# Fitting an antibody to a plant U-box domain

The target is the U-box domain of Arabidopsis thaliana U-box domain-containing protein 18: LKVEDLLCPISLEIMTDPVVIETGHTYDRSSITKWFGSGNITCPITGKILTSTELVDNVSVRQVIRKHCKTNGIV

The starting binder is an antibody Fv: VH: EVQLVESGGGLVQPGGSLRLSCAASGFRFKYVIMNWVRQAPGKGLEWVGQIDNKERGGTTHYAESVKGRFTISRDDSKNSLYLQMNSLKTEDTAVYYCARKTPFSSKPFYWGQGTTVTVSS VL: DIVMTQTPLSLSVTPGQPASISCKSSQSVYDEAFGTFLNWVLQKPGQSPQRLIYEASNRDSGVPDRFSGSGSGTDFTLKISRVEAEDVGVYYCMQTLRLLTFGQGTKLEIK

This is the structural model for those sequences.
């Protein structure tokens, strides 16, 4: 609900495509894809080694971001 | 809106101690690397030290000029960064800034407005 | 430690003329995944330092387009195409890749 909960931990910008990784942390898809594409198989926040780099859409966070942007005139 | 507000500066005698605080808001404080930077009167910017997030071990690093005298800590529940300064010297006189960074980009770098420490007789 | 070396340390420029400041790092400040961790900072007289350029070449919000940054690896340049009176102050390069280190600063004055 707070603005800081809408920010990607990697970019520190409001996420446009929030996705969840194995540890339950949410990142912007573009940022976490870049992280994994550089050969990292860890959670950026915790440093824990992941068994999967699969990304799952975070629909609830996307909805909150859309509402926040609409309320504040952000396209 | 990102804010970093330093406090606790003041006048202290050589050999004394002082504790600086930095209050953070507008971002997830517990996920970032926090730094102290200082600027002595008429001098350039100087890095003092840093502390990593606790989920990555909370590791601290210090400039040689302050090792053994300064200690950085953080309290993630209060979104606060601290600098404990002991055995202060006149050359520690400076404006002290707290700053955030991430290992993923220079874009998120941000620092506060500073708090002034004066060490003199 | 990554040492940042600025040249010149002092610059006196006629208004409307260009200015150029060089910054060299002792090691690369480039990361294959995330790019270049080189910043330029301006401290105007009596003010706190303010960032101008991030990632070597991107202007921060509100920074006039007469400021441009370039370079890669270990060699970086800040250019001001036409210096104005409000540009006076001390310019620092700063790297954030490994810890945090600053150049010595370049004082820009109007002659």
């Amino acid at each position: 609900l707070k603005v800081e909960d809408l920010l990607c931990p990697i970019s520190l910008e409001i996420m446009t495509d929030p996705v969840v990784i194995e540890t339950g942390h949410t990142y912007d898809r573009s940022s976490i894809t870049k992280w994994f594409g550089s050969g990292n198989i860890t959670c950026p926040i915790t440093g824990k080694i992941l068994t999967s780099t699969e990304l799952v859409d975070n629909v609830s966070v996307r909805q909150v971001i859309r509402k926040h942007c609409k309320t504040n005139g952000i396209v | 809106e990102v804010q970093l507000v330093e406090s606790g500066g003041g006048l202290v005698q050589p050999g004394g101690s002082l504790r600086l605080s930095c209050a953070a808001s507008g971002f997830r404080f517990k996920y970032v690397i926090m730094n102290w930077v200082r600027q002595a009167p008429g001098k350039g910017l100087e890095w003092v030290g840093q502390i990593d997030n606790k989920e990555r071990g909370g590791t601290t690093h210090y400039a040689e000029s302050v090792k053994g005298r300064f200690t950085i800590s953080r309290d993630d529940s209060k979104n606060s960064l601290y600098l404990q300064m002991n055995s202060l010297k006149t050359e520690d006189t400076a404006v002290y800034y707290c700053a955030r960074k991430t290992p993923f980009s220079s874009k998120p770098f941000y620092w506060g407005q500073g708090t002034t420490v004066t060490v003199s007789s | 430690d990554i040492v940042m070396t600025q040249t010149p340390l002092s610059l006196s420029v006629t208004p409307g003329q260009p200015a150029s400041i060089s910054c060299k790092s002792s090691q690369s400040v480039y990361d294959e995944a995330f790019g270049t961790f080189l910043n330029w900072v301006l401290q105007k007289p009596g003010q706190s330092p303010q960032r101008l350029i991030y990632e070597a070449s991107n202007r921060d919000s509100g920074v006039p387009d007469r400021f441009s940054g370039s370079g890669s690896g270990t060699d970086f340049t800040l250019k001001i195409s036409r210096v104005e009176a409000e540009d006076v102050g001390v310019y620092y390069c700063m790297q954030t890749l490994r810890l945090l280190t600053f150049g010595q600063g370049t004082k820009l004055e109007i002659k």

The site spans the target's helical E4 and D5, a largely hydrophobic stretch from P9 to L12, H25 on a strand, a helix bearing K34, W35 and S38, and the loop around P44, I45 and T46.

Binder residues carry HC (heavy chain) or LC (light chain), while unprefixed residues are the target's. Numbering runs sequentially along each chain. Each round modifies the parent, the best design so far. All structures and binding outcomes here are computed predictions, not measurements.

## The heavy-chain loops across the site

Q: Round 1. True or false: HC F27R, HC R28H, HC K107R and HC P108N together would favor binding.

A: False; they are predicted to disfavor it, so the starting design stays. In the parent, HC R28 forms a salt bridge with D5, HC K107 pairs with E13, and HC P108 rests against L12. Mostly neutral histidine and polar asparagine may be poor replacements, but the variant cannot be placed reliably.

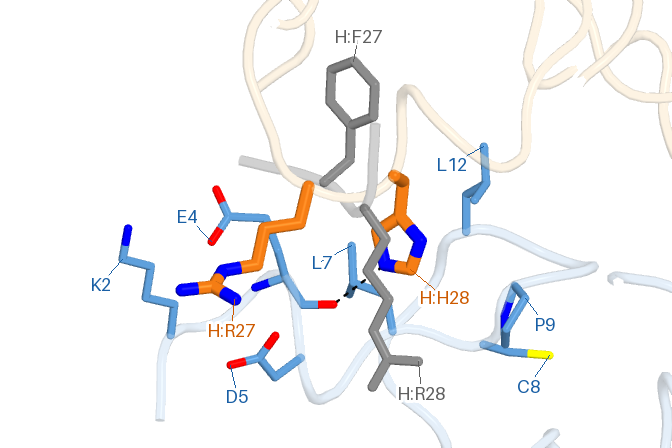
HC R28H and HC F27R near target E4, D5 and L7, with old side chains gray, new ones orange and target residues blue. Each close-up shows one of several predicted models, with close polar atoms joined by dashes; the text counts only contacts that most of the models share.

Q: Round 2. What happens to affinity when HC R56L and HC R100M are introduced?

A: Predicted affinity falls, and the parent stays. HC R56 hydrogen-bonds to the P44 backbone and lies against I45, while HC R100 contacts L12. Leucine's side chain cannot donate that bond, a possible cost, though the new pose is uncertain.

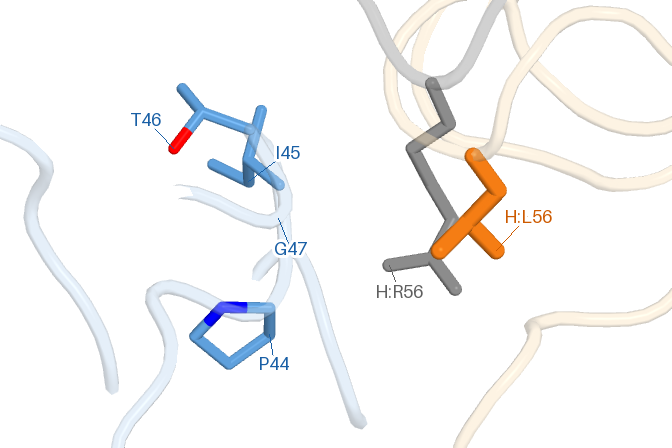
HC R56L beside target P44, I45 and T46.

Q: Round 3. Do HC K30R, HC E55F and LC Y30V undermine what the parent already does well?

A: No, the variant keeps pace in predicted binding, though it is not adopted. Of the original residues, only HC E55 has a steady contact, with T46. Without a dependable new pose, contacts cannot explain the tie.

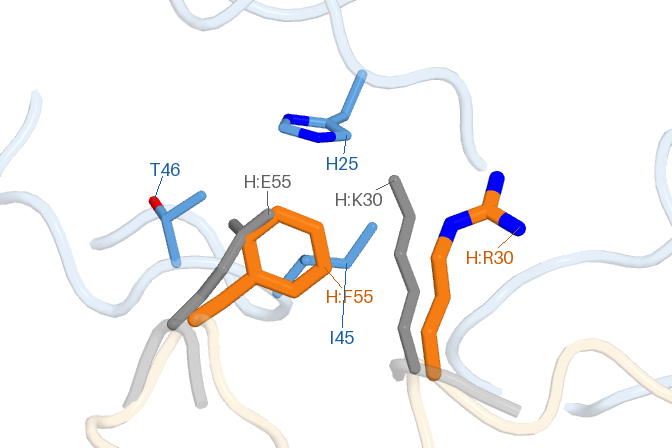
HC E55F and HC K30R, with target H25, I45 and T46.

## Around H25 and the P44 loop

Q: Round 4. Do HC E55F, HC S105N, HC P108A and LC Y30V make the association less stable?

A: No, the modelled association becomes more stable, and this is the new parent. HC F55 lies against H25, I45 and T46, where glutamate reached only T46. HC N105 hydrogen-bonds to the I10 backbone, where serine had no steady partner. HC A108 only grazes L12, and LC V30 makes no lasting contact.

An aromatic ring plausibly suits the nonpolar surface of I45. However, HC E55F also features in round 3's tie, so it cannot take sole credit.

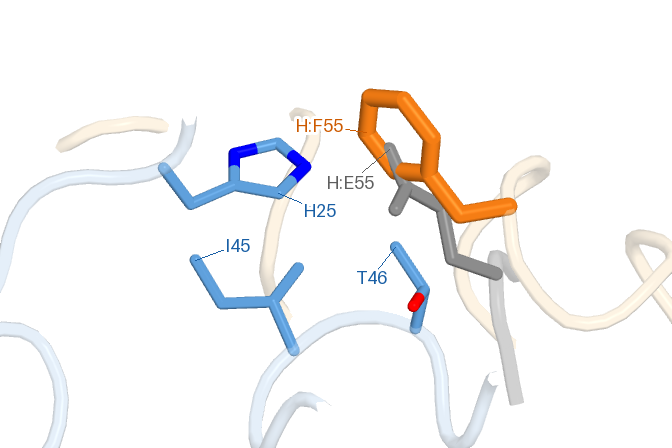
HC E55F beside target H25, I45 and T46.

Q: Round 5. Claim: the variant with HC D52N, HC F55E, LC D31N and LC L99R is a better binder. Agree or disagree?

A: Disagree; it is predicted to bind worse and is dropped. HC E55 keeps the ring's neighbors and adds a hydrogen bond to H25, while the other substituted positions have no steady contacts. Elsewhere, new hydrogen bonds form, HC N105 switches from I10 to S11, and HC K107 loses its salt bridge with E13. These mixed changes offer no single explanation.

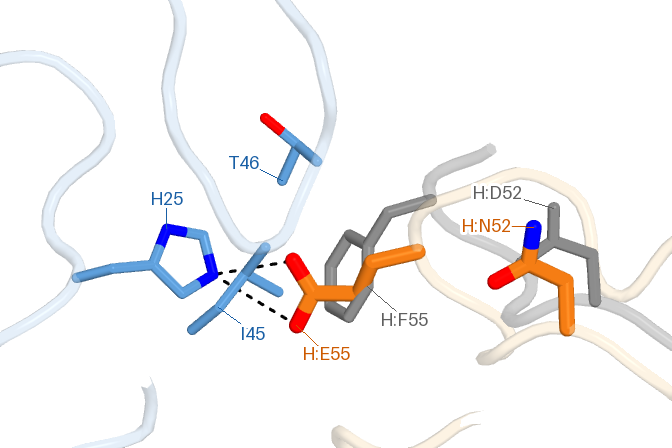
HC F55E and HC D52N, with target H25, I45 and T46.

Q: Round 6. True or false: HC G26A, HC R56N and HC F104E would favor binding.

A: False; they are predicted to disfavor it strongly, and the parent stays. HC F104 normally sits against P9, I10 and P44, an unwelcoming place for a charge. Asparagine may also be too short to reproduce HC R56's bonds to the P44 and I45 backbones. No reliable pose confirms either idea.

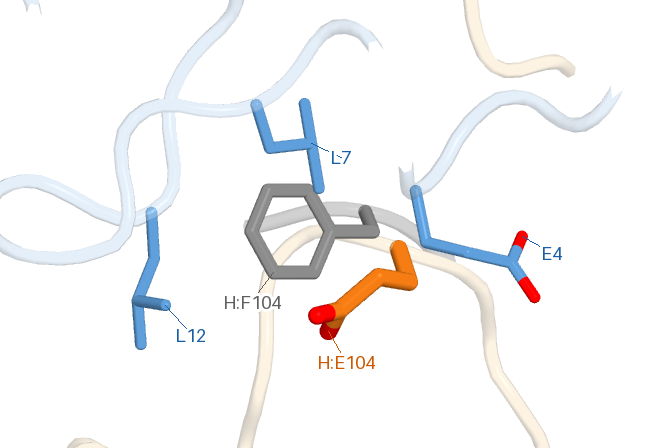
HC F104E with target E4, L7 and L12, the old binder overlaid on the new pose.

## The acidic helix and the hydrophobic surface

Q: Round 7. What happens to affinity with HC R28A and HC K30R?

A: Predicted affinity rises, and both substitutions carry forward. The salt bridge to D5 changes hands: HC A28 merely brushes E4, while HC R30 reaches D5, which lysine did not steadily do. Arginine may serve this acidic helix better from its new position, even though HC N105 loses its bond to I10.

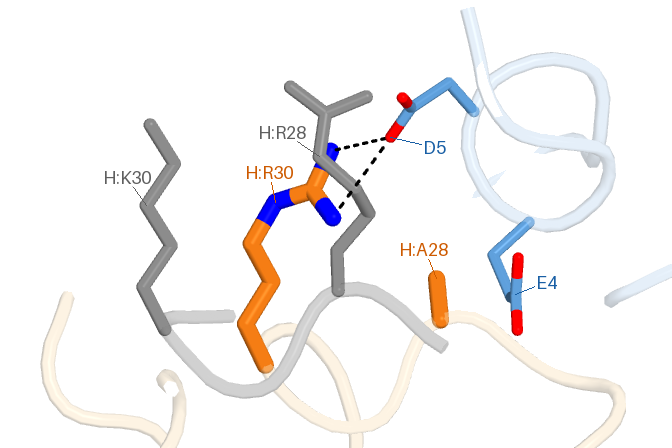
HC R28A and HC K30R beside target E4 and D5.

Q: Round 8. Do HC F27H, HC Y31Q, HC F104V and LC A33S undermine what the parent does well?

A: Yes, predicted binding suffers badly, and none is kept. In the parent, HC Y31 covers P9 and I45, and HC F104 meets I10, W35 and P44. Replacing both rings with polar glutamine and small valine probably sacrifices hydrophobic contact, although the variant's placement is unresolved.

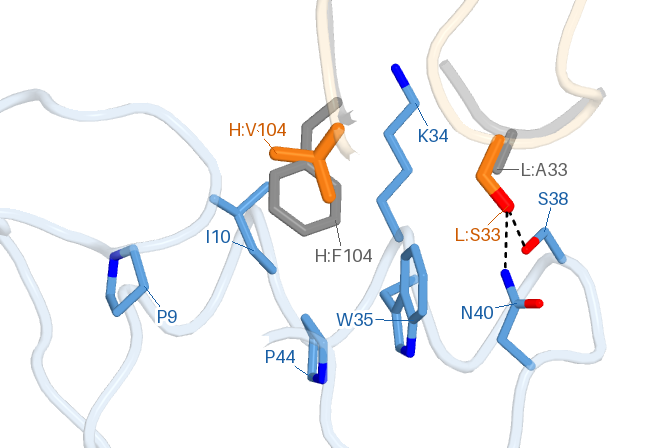
HC F104V and LC A33S, with target I10, K34, W35, S38 and P44.

Q: Round 9. Do HC F55T, HC R56F, LC A33Y and LC F34V make the association less stable?

A: Yes, far less stable in the prediction, so the parent stands. The set removes the HC F55 ring from H25 and I45, the backbone-binding group of HC R56, and the LC F34 ring from W35. Any of these could matter, and there is no trustworthy pose to separate them.

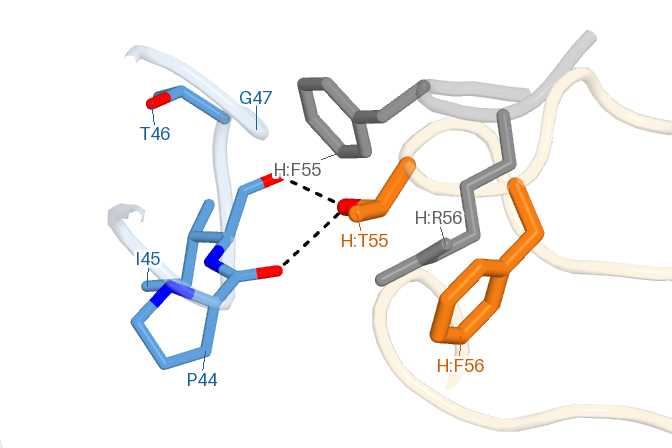
HC F55T and HC R56F near target P44 to G47, the old binder overlaid on the new pose.

Q: Round 10. Claim: HC F27G with HC Y31W makes a better binder. Agree or disagree?

A: Disagree; predicted binding is worse, and the pair is discarded. HC W31 retains P9 and I45 and adds L12, while nearby binder backbone gains hydrogen bonds to E4. But HC F55 loses T46 and HC F104 loses W35. The larger ring or the flexible glycine may shift how the antibody sits.

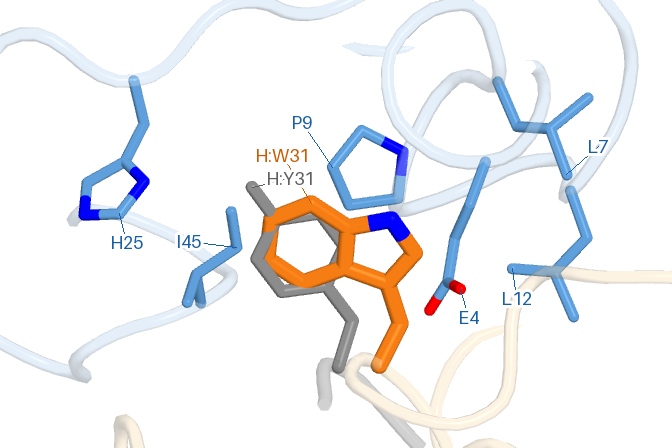
HC Y31W among target P9, L12 and I45.

## CDR-H3 and its neighbor CDR-H2

Q: Round 11. True or false: HC K101S, HC S106P and LC D60A would favor binding.

A: True; predicted binding improves greatly, making this the new parent. None of these positions steadily touches the target, before or after. Yet HC N105 now hydrogen-bonds to the backbones of I10 and S11, and LC A33 settles against W35. Proline may hold CDR-H3 in a shape that presents the neighboring asparagine well, but no variant tests it alone.

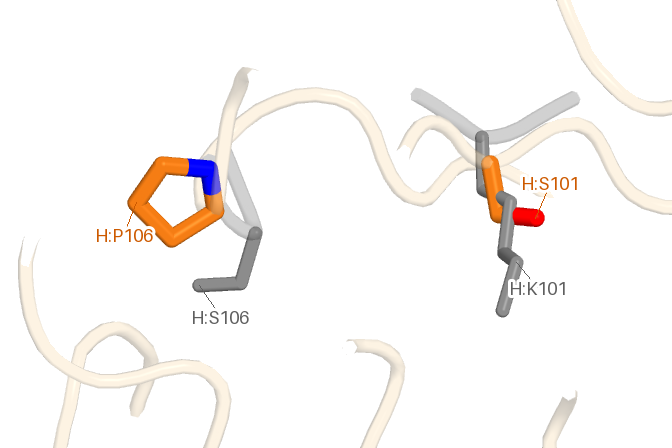
HC K101S and HC S106P, with no target residue close enough to draw.

Q: Round 12. What happens to affinity with HC F55N, HC R56D and HC R100V?

A: Predicted affinity falls sharply, and the parent stays. HC R100 only skims L12, so suspicion falls on CDR-H2. Asparagine offers less packing surface than HC F55, and aspartate cannot donate HC R56's hydrogen bonds to backbone carbonyls. The new geometry is too uncertain to check.

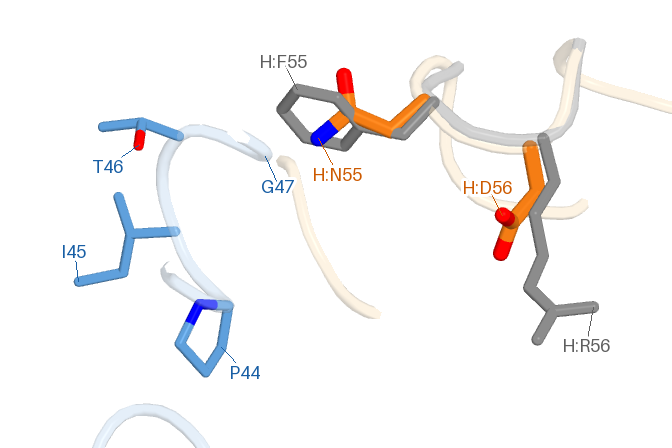
HC F55N and HC R56D near target P44 to G47, the old binder overlaid on the new pose.

Q: Round 13. Do HC N53I and HC F104M undermine the parent's strengths?

A: Yes, modelled binding weakens, and neither is kept. HC I53 touches I45 but gives up asparagine's hydrogen bond to its backbone, and HC R56 also lets go of I45. HC M104 keeps I10 and P44 but loses W35. Hydrophobicity alone seems an incomplete substitute for a hydrogen bond and an aromatic ring.

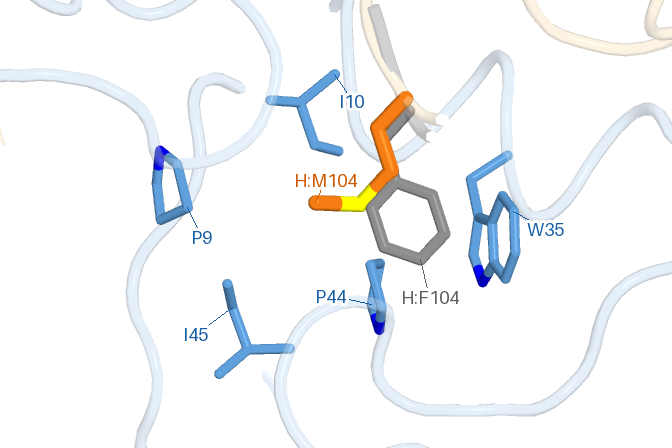
HC F104M among target I10, W35 and P44.

## CDR-L1, CDR-H1 and the two helices

Q: Round 14. Do HC R30K, HC Y31F, HC R56Y and LC F34L make the association less stable?

A: Yes, it is predicted to be much less stable, and the parent remains. Tyrosine probably cannot reproduce HC R56's bonds to P44 and I45, and leucine may cover I10, K34 and W35 less well than LC F34. The other swaps are conservative, but without a reliable pose they cannot be cleared.

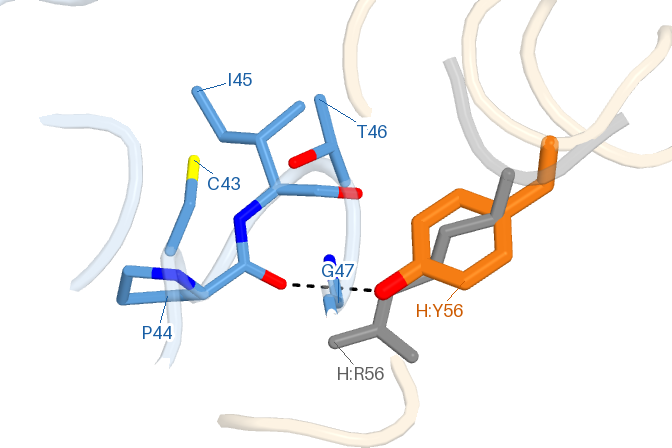
HC R56Y beside target P44, I45 and T46.

Q: Round 15. Claim: HC R30K, HC N105S and LC A33G make a better binder. Agree or disagree?

A: Disagree; the variant is predicted to bind far worse and is dropped. HC K30 preserves the D5 salt bridge. However, HC S105 loses the bonds to I10 and S11, and LC G33 gives up W35 while its backbone hydrogen bond moves from S38 to K34. HC N53 also loses its bond to I45. Shortening HC N105 and LC A33 may loosen the fit across the site.

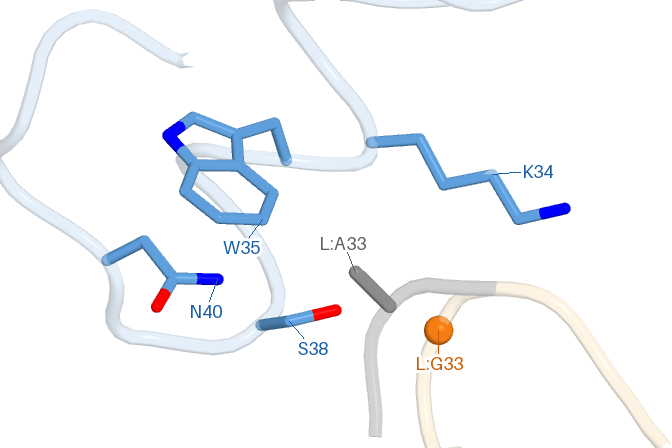
LC A33G beside target K34, W35 and S38.

Q: Round 16. True or false: HC A28R and HC F55E would favor binding.

A: False; restoring these starting residues is predicted to disfavor it strongly, so the parent stays. HC R28 engages E4 and D5, but HC R30 loses its D5 salt bridge, suggesting that the arginines compete. HC E55 still meets I45 and T46, but trades packing against H25 for a hydrogen bond. Either substitution could drive the loss.

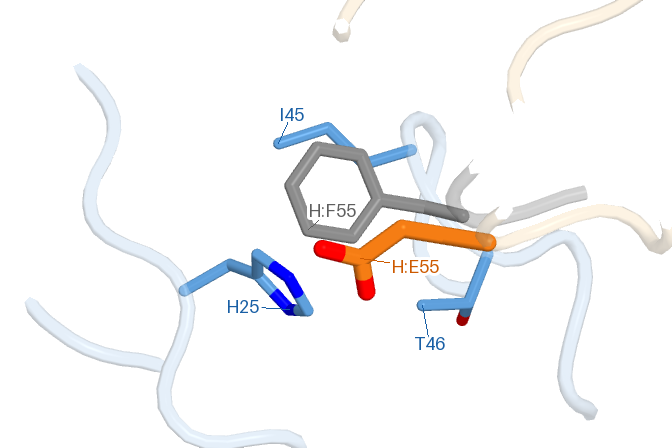
HC F55E beside target H25, I45 and T46.

## The whole interface

The best design comes from round 11 and is predicted to bind far better than the start, with a confidently modelled interface. It carries HC R28A, HC K30R, HC E55F, HC K101S, HC S105N, HC S106P, HC P108A, LC Y30V and LC D60A.

Its sequence is: VH: EVQLVESGGGLVQPGGSLRLSCAASGFAFRYVIMNWVRQAPGKGLEWVGQIDNKFRGGTTHYAESVKGRFTISRDDSKNSLYLQMNSLKTEDTAVYYCARSTPFNPKAFYWGQGTTVTVSS VL: DIVMTQTPLSLSVTPGQPASISCKSSQSVVDEAFGTFLNWVLQKPGQSPQRLIYEASNRASGVPDRFSGSGSGTDFTLKISRVEAEDVGVYYCMQTLRLLTFGQGTKLEIK

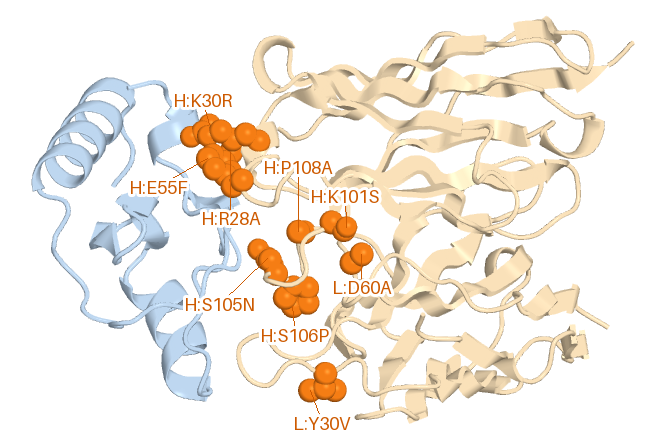
The final complex, target pale blue and binder pale orange, with side chains that differ from the start as orange spheres.

What does this target want? Substitutions always arrive in groups here, so individual preferences are inferences. The predictions favor aromatic rings on its hydrophobic surfaces: HC Y31 against P9 and I45, HC F55 against H25, I45 and T46, and HC F104 and LC F34 around I10 and W35, with the small LC A33 alongside.

They also favor hydrogen-bonding side chains facing exposed target backbone: HC N53 and HC R56 at the P44 loop, and HC N105 at I10 and S11. One arginine, HC R30, appears sufficient for D5. Away from direct contact, the combination of HC S101, HC P106 and LC A60 is worth retaining.

The predictions argue against a second arginine competing for D5, acidic replacements for HC F55 or HC F104, and trimming HC N105 and LC A33. Every set that replaces HC R56 or HC F104 lowers predicted binding, so the modelled results favor keeping that arginine and that ring.